# Shaping a nanobody against an EfeO-type cupredoxin-like domain

An aspartate on a target loop, next to a phenylalanine, is the most distinctive residue of this site: in the starting complex, the nanobody meets it with an arginine, a lysine and a histidine. The target is an EfeO-type cupredoxin-like domain-containing protein, possibly represented here by a single domain.

Target sequence: MVKRALAIAGLALSLTMTQALLAASAWAETPTFTLTFKEDGTFEPQRLEVPAGRFKINLINESKVPVEFESLPLRKEKVLGPGLSSFLVFKISKPGEYPFFDDFHQSVKGTLVVKPAQ

Starting nanobody: QVQLQESGGGLEQPGGSLRLSCATSGVIFNLKRGGWYRQAPGKQRELVATFSSDGTPFYADFVEGRFTISRDNAKNTVYLQMNGLRPEDTAVYYCHAKFIDLPGLRPLHYWGQGTQVTVSS

Predicted starting complex, target first:
Amino acid sequence: MVKRALAIAGLALSLTMTQALLAASAWAETPTFTLTFKEDGTFEPQRLEVPAGRFKINLINESKVPVEFESLPLRKEKVLGPGLSSFLVFKISKPGEYPFFDDFHQSVKGTLVVKPAQ
Amino acid sequence: QVQLQESGGGLEQPGGSLRLSCATSGVIFNLKRGGWYRQAPGKQRELVATFSSDGTPFYADFVEGRFTISRDNAKNTVYLQMNGLRPEDTAVYYCHAKFIDLPGLRPLHYWGQGTQVTVSS
Repeated sequence: MVKRALAIAGLALSLTMTQALLAASAWAETPTFTLTFKEDGTFEPQRLEVPAGRFKINLINESKVPVEFESLPLRKEKVLGPGLSSFLVFKISKPGEYPFFDDFHQSVKGTLVVKPAQ
Repeated sequence: QVQLQESGGGLEQPGGSLRLSCATSGVIFNLKRGGWYRQAPGKQRELVATFSSDGTPFYADFVEGRFTISRDNAKNTVYLQMNGLRPEDTAVYYCHAKFIDLPGLRPLHYWGQGTQVTVSS
């Protein structure tokens, strides 16, 4: 009786702990990506792949001038001063390709590639 | 049509000050950014200072706190206060305005003709 009771209690505790950890992990982990604006006026990556849903893009300005993430179809923009970092949070349900650019360096184009959610 | 006219340039000594003005005229709507660029002989045009759409100012690193951008919305005028002038600030300064063409969903950029700033060496 004791061995089976301990096994049942251990399994229930393990399932509870596993479910709590999975839930906490899901709540704590927004998919996060990085876009870096370089000193030469370009940014990397030019094609940024992200999942549909809620995600975060960290923005890093390694240059000595203001830079901008701007996407007209997404109605998103953020200007960063020289050497600063910031971020944007997105909620995009429709997969597709969404253009973006740095309006201070307009010859370089980027694409946010939103993949179907898993 | 949007027209931008700069004024306030001139000759100054190192350490001196100038205040540039940019008057805007024409149909003004959906102004996204307004600011200043400069171009020295043989160099590419470079950003000096700009307002973002929420009114937050941004400066190029070389400004080093010496310049202040401001605007008067009632007069449709943008200003650049230039203090601590250096010989390397010698350039033509251009006013810039950015709008969004909402039907076409594209940015529109307008430029003034420029005002010369010369700082003696």

Both chains are numbered sequentially, without an antibody numbering scheme, which makes that aspartate D103. All structures and binding outcomes here are predicted by computer, and none has been measured. Each candidate is made from, and compared with, the best design so far, called the baseline.

## The edges of CDR1 and CDR3

The first candidate carries L31→Y in CDR1, where the leucine has no lasting contact with the target. The replacement is predicted to be tolerated, and the baseline stays as it is. Tyrosine finds no steady partner either, which may be why its ring makes so little difference.

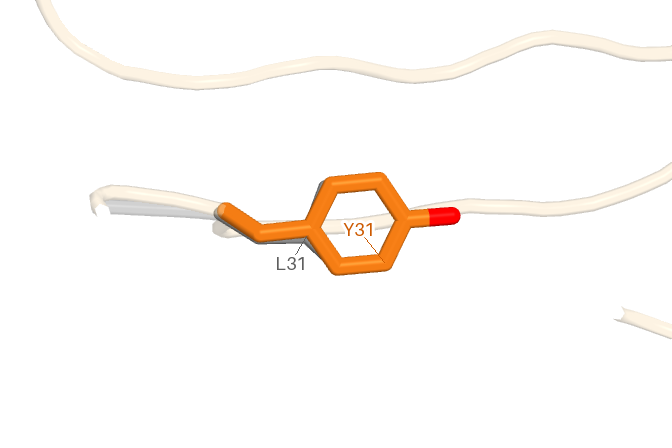
L31→Y, with the old side chain gray and the new one orange; target residues, blue in other close-ups, are too distant to be drawn. These views use one predicted model apiece and draw its polar contacts as dashes; some don't hold up in repeat predictions, and the text doesn't count them.

H109→Q replaces a CDR3 histidine that hydrogen-bonds to target D103 and Q106 and rests against the latter. By the model, this candidate is less likely to bind, so histidine stays. No reliable binding arrangement emerges. Glutamine can also form hydrogen bonds, but perhaps not with the geometry of the rigid imidazole ring.

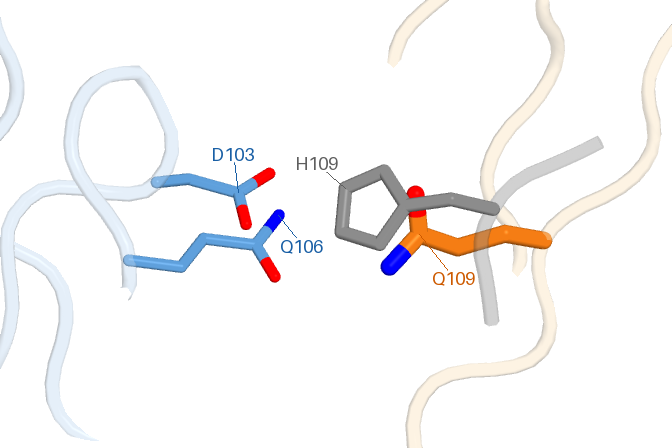
H109→Q beside target D103 and Q106.

## CDR2 and the nonpolar patch

In F58→V/Y59→K, the original phenylalanine lies against target P66, V79 and L80, while the tyrosine only grazes P66 and P82. The pair is predicted to be tolerated but is not carried forward.

Valine keeps only the contact with target V79, and lysine stays as peripheral as tyrosine. Elsewhere, binder R33 and K98 gain salt bridges to target E68 and E77, respectively, and binder S52 settles against V79. Binder K32 loses its bridge to E77, while binder R33 and T50 lose their packing against D103 and F104, respectively. These gains and losses may roughly cancel.

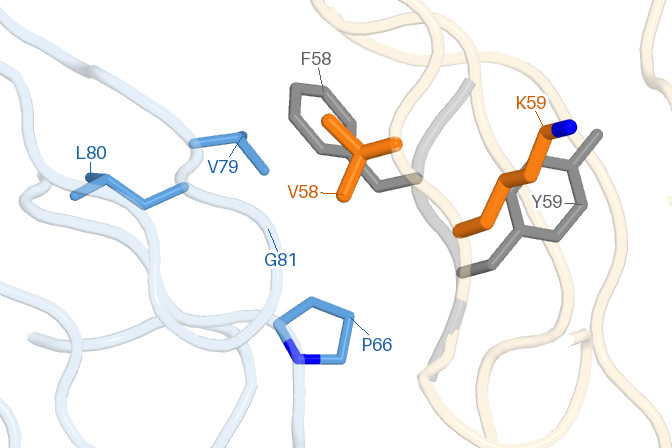
F58→V/Y59→K with target P66, V79, L80 and G81.

## The acidic cluster

K98→Y exchanges a CDR3 lysine that forms salt bridges with target E68, E70 and D103 and also presses against D103. The change is predicted to be damaging and is dropped. The model cannot place the nanobody with confidence, plausibly because neutral tyrosine leaves the clustered carboxylates without this positive partner.

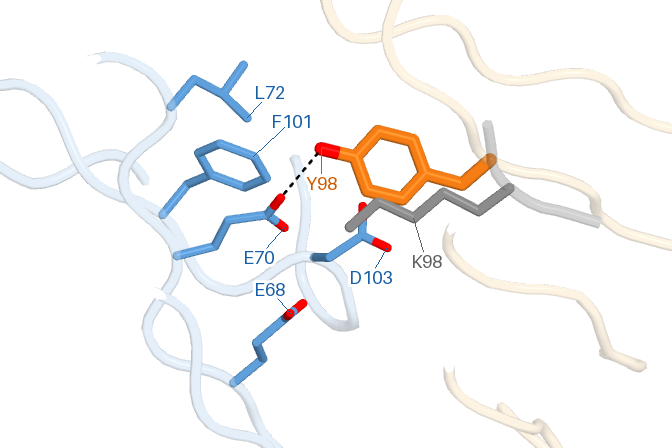
K98→Y among target E68, E70, L72, F101 and D103.

In CDR1, R33→Y replaces an arginine that forms a salt bridge with target D103 and lies against both D103 and F104. The model rates the candidate less likely to bind, and arginine is retained. No dependable complex is found. Tyrosine could in principle pack against a phenylalanine, but it offers the aspartate no opposite charge.

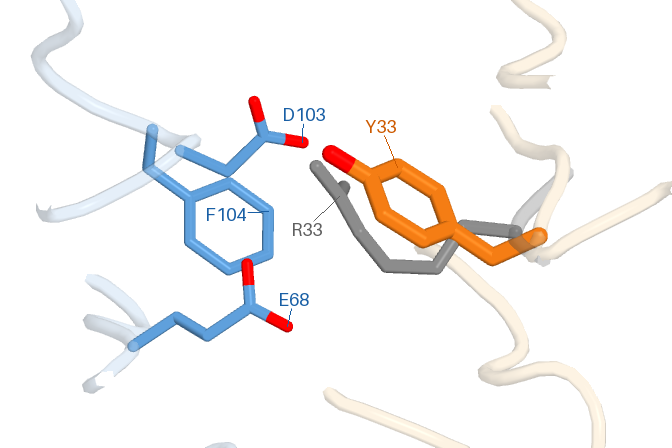
R33→Y laid onto the baseline pose, with target E68, D103 and F104.

## Around target L72 and E77

I100→V shortens a CDR3 isoleucine that only brushes target E70 and L72. This replacement is predicted to be advantageous, and it enters the baseline. Valine now packs against L72. Both side chains are branched and nonpolar, so the smaller one may simply let the loop sit more snugly.

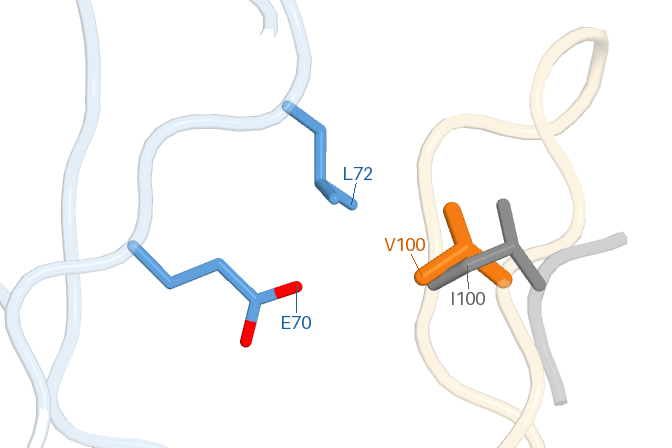
I100→V near target E70 and L72.

K32→R alters a CDR1 lysine that, in the current baseline, has only a faint contact with target E77. By the model, the candidate is more likely to bind, and it becomes the baseline. Arginine forms a salt bridge with E77, probably helped by its longer reach and its broad guanidinium group, which pairs well with a carboxylate.

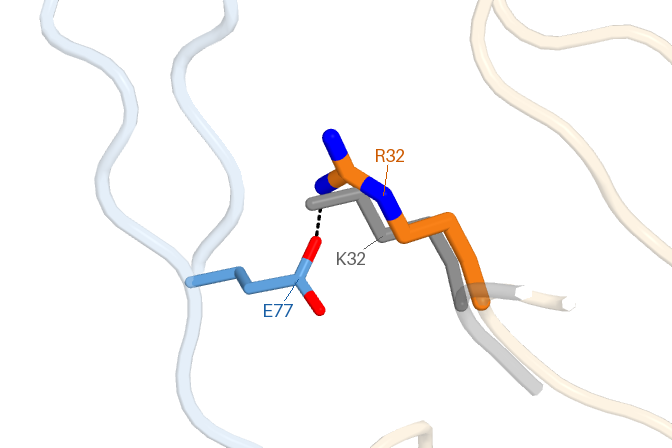
K32→R opposite target E77.

R32→Y puts an aromatic ring in place of the arginine now paired with target E77. The predicted effect is severely damaging, so R32 remains. The nanobody has no convincing placement. Taken with the lysine result, this suggests that the position needs a well-placed positive charge more than a large side chain.

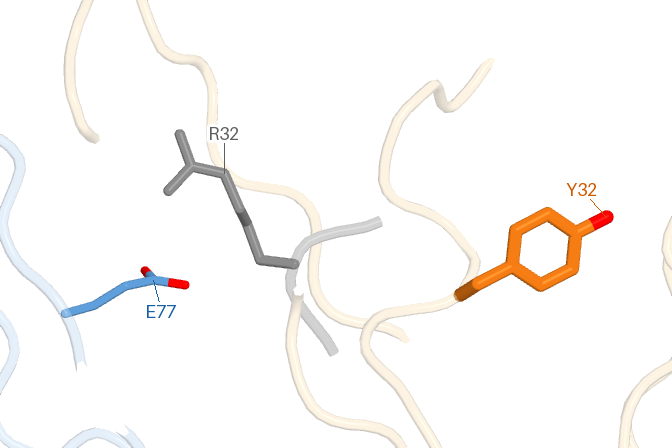
R32→Y laid onto the baseline pose, with target E77.

In CDR3, R106→L replaces an arginine that merely skims target L72. The model finds this candidate far less likely to bind, and it is set aside. No trustworthy pose results, which so slight a contact does not explain. The arginine may support the loop's shape or add to a general attraction toward the acidic site.

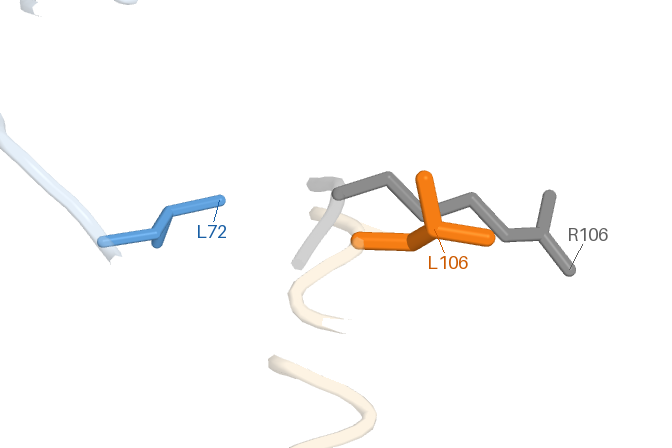
R106→L near target L72.

## The D103 loop and target R75

R33→S puts a small polar group where arginine pairs with target D103 and leans on F104. It is predicted to be strongly damaging, and the baseline is unchanged. The model settles on no clear complex; serine is uncharged and probably too short to serve either partner.

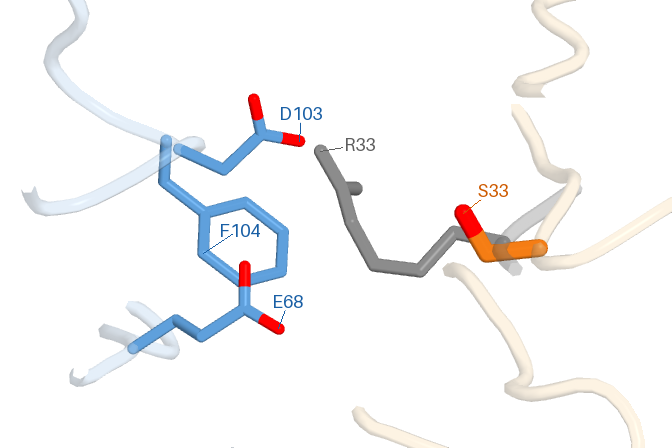
R33→S laid onto the baseline pose, with target E68, D103 and F104.

L102→Y changes a CDR3 leucine in glancing contact with target R75. Binding becomes more likely, by the model, and tyrosine joins the baseline. Its side chain packs against R75. Aromatic rings offer arginine a flat surface and can attract its positive charge, either of which could account for the gain.

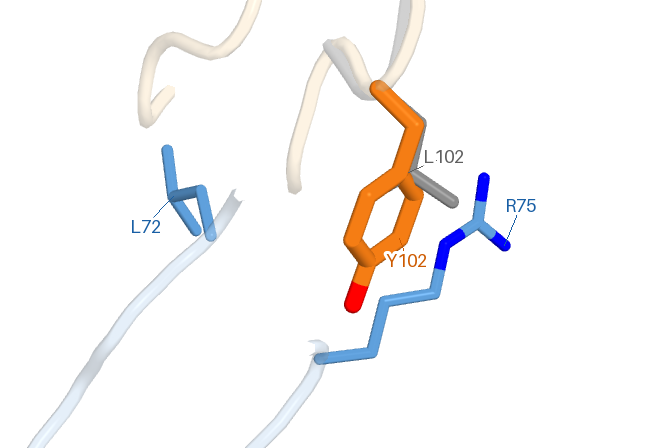
L102→Y with target L72 and R75.

R33→K substitutes one basic residue for another at the contact with target D103 and F104. The candidate is far less likely to bind in the model and is discarded. Its placement is uncertain. Charge alone appears insufficient: arginine's flat guanidinium may combine pairing with aspartate and packing against phenylalanine in a way that lysine's amine cannot.

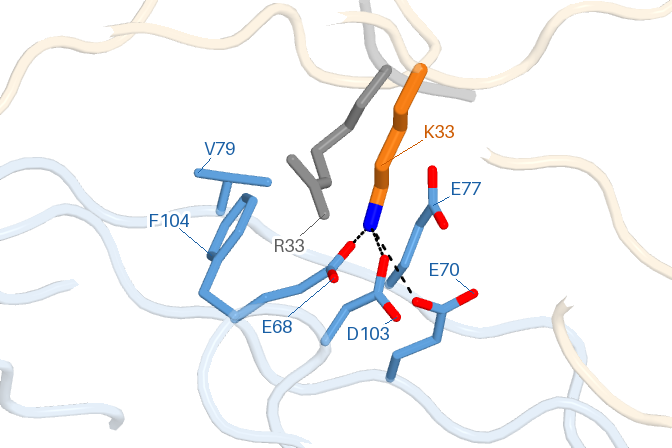
R33→K amid target E68, E70, E77, V79, D103 and F104.

## The margins of the binding loops

F99→Y adds a hydroxyl to a CDR3 phenylalanine with no persistent target contact. The model treats it as tolerated, and the baseline keeps phenylalanine. Tyrosine also lacks a steady contact, so the hydroxyl presumably has nothing on the target to engage.

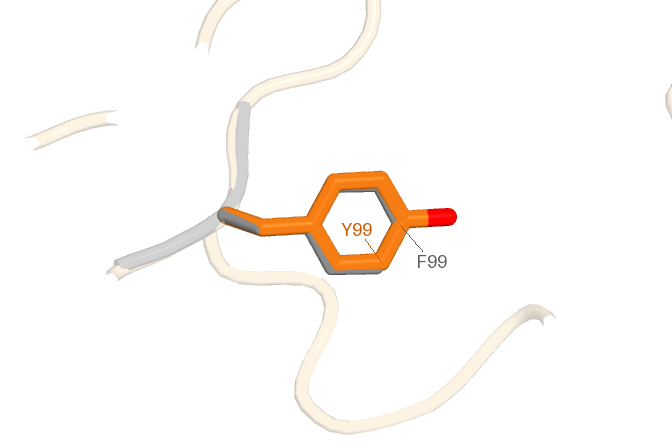
F99→Y, with no target residue near enough to be drawn.

F29→G/S52→L changes a CDR1 phenylalanine that has no stable target contact and a CDR2 serine that grazes target V79. Together they are predicted to be advantageous, and both pass into the baseline.

Glycine gains no steady contact, and leucine still only grazes V79. Binder T50 and F58 stop packing against target F104 and L80, respectively, and binder D61 loses its backbone hydrogen bond to target K64. These contacts do not explain the improvement, and neither replacement can be credited alone.

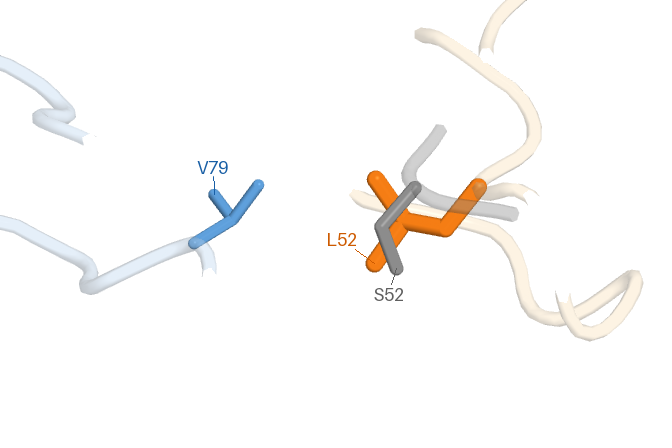
S52→L next to target V79.

R106→K/P107→V alters neighbors in CDR3: the arginine lightly touches target L72, and the proline rests on target F101. This candidate is about as likely to bind as the baseline, by the model, and is not adopted. Lysine keeps the light contact, while valine packs against both L72 and F101. Compared with R106→L, the result hints that positive charge matters at binder position 106, though the accompanying valine clouds the comparison.

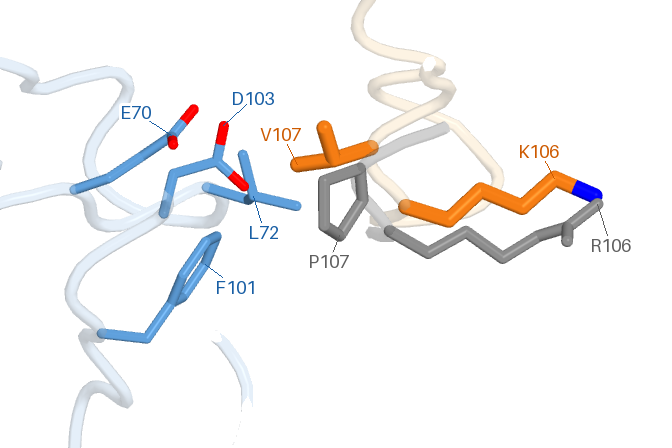
R106→K/P107→V with target E70, L72, F101 and D103.

## CDR1 and binder position 106

R33→A cuts the arginine that engages target D103 and F104 down to a methyl group. The replacement is predicted to be highly damaging and is left out. No well-defined complex emerges, consistent with losing both the salt bridge and the packing.

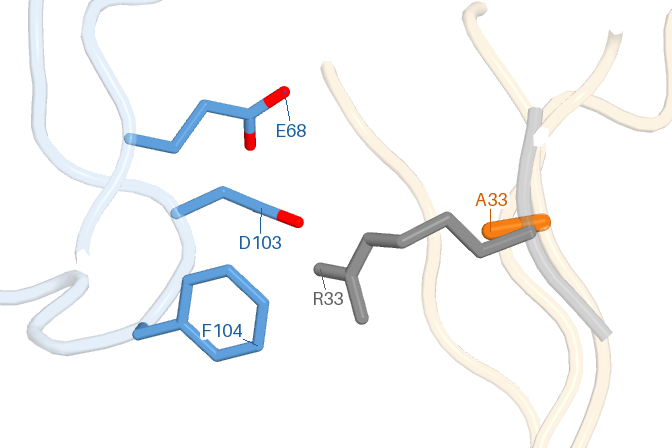
R33→A laid onto the baseline pose, with target E68, D103 and F104.

R33→K/R106→L changes both the arginine at target D103 and F104 and the one skimming target L72. By the model, binding is much less likely, so both arginines stay. The nanobody cannot be reliably positioned. Each replacement is strongly unfavorable alone on an earlier baseline, and there is no sign that they compensate for each other.

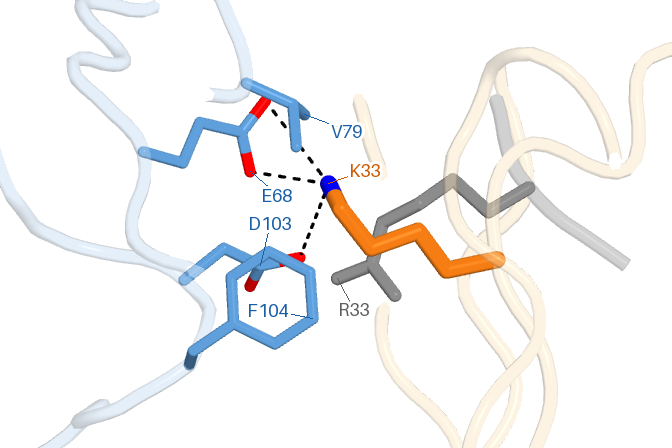
R33→K with target E68, V79, D103 and F104.

L31→F introduces a ring where leucine still has no lasting target contact. The prediction is that it is damaging, and leucine is kept. Phenylalanine makes no steady contact either, but binder F58 loses its packing against target G81. An indirect shift is possible, although the contacts leave unclear why tyrosine is tolerated here on the starting design.

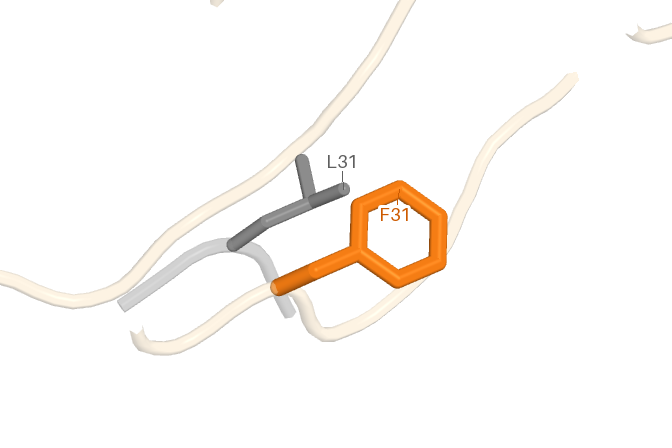
L31→F, with no target residue close enough to be shown.

R33→K is now tried alone on the current baseline, where arginine still bridges to target D103 and lies against F104. It is again predicted to be severely damaging, and the baseline holds. Once more the model finds no credible arrangement, suggesting that the changes at binder positions 29 and 52 have not eased the need for arginine's shape.

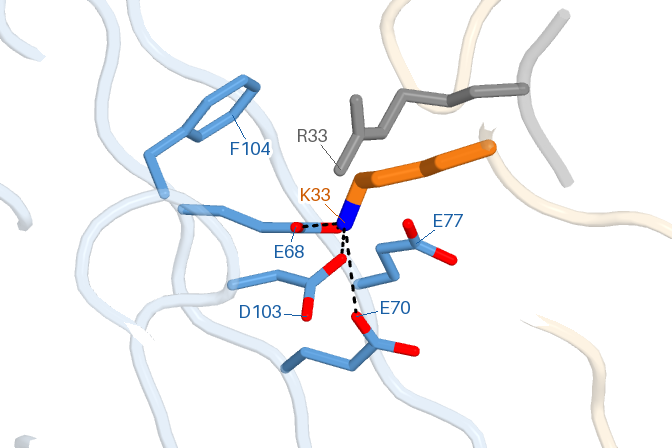
R33→K surrounded by target E68, E70, E77, D103 and F104.

## The whole interface

The best design overall carries F29→G/K32→R/S52→L/I100→V/L102→Y. By the model, it is far more likely to bind than the starting nanobody, and its interface is predicted with moderate confidence.

Final nanobody: QVQLQESGGGLEQPGGSLRLSCATSGVIGNLRRGGWYRQAPGKQRELVATFLSDGTPFYADFVEGRFTISRDNAKNTVYLQMNGLRPEDTAVYYCHAKFVDYPGLRPLHYWGQGTQVTVSS

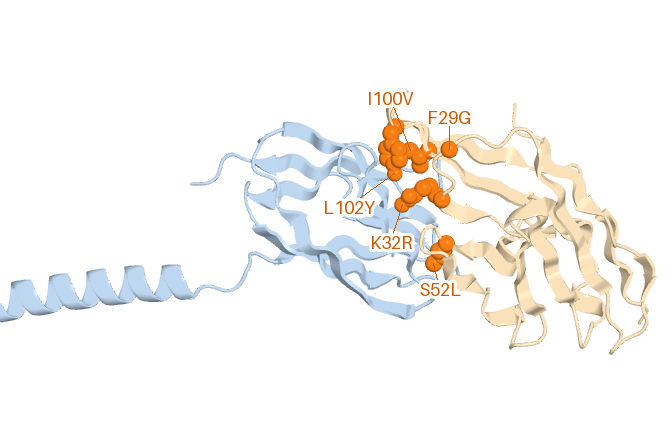
The final complex, with the target pale blue, the binder pale orange and side chains that differ from the start as orange spheres.

The predictions favor a binder that meets this target's acidic residues with precisely placed basic and polar side chains. Binder R33 pairs with target D103 and packs against F104, and none of tyrosine, serine, alanine or lysine can stand in for it. Binder K98 serves the cluster of target E68, E70 and D103, while binder H109 hydrogen-bonds to D103 and Q106. Target E77 is best matched by arginine at binder position 32 and also receives a hydrogen bond from binder S53.

Around this charged center, the model favors fitted nonpolar and aromatic contacts, notably a compact valine at binder position 100 against target L72 and a tyrosine at 102 against target R75. Binder L105 covers target L72 and P73, and binder P107 meets target F101. Binder L47 lies on target P66 and F104, and binder F58 on target P66, V79 and G81. Binder positions 58 and 107 each accept valine within a paired replacement, while G29 and L52 are supported only as a pair.

The changes to avoid, by these predictions, are removing the positive charge at binder position 32, 98 or 106, replacing R33 even with lysine, and introducing glutamine at 109 or phenylalanine at 31. As positions 31 and 106 suggest, a residue with little or no target contact is not necessarily free to change.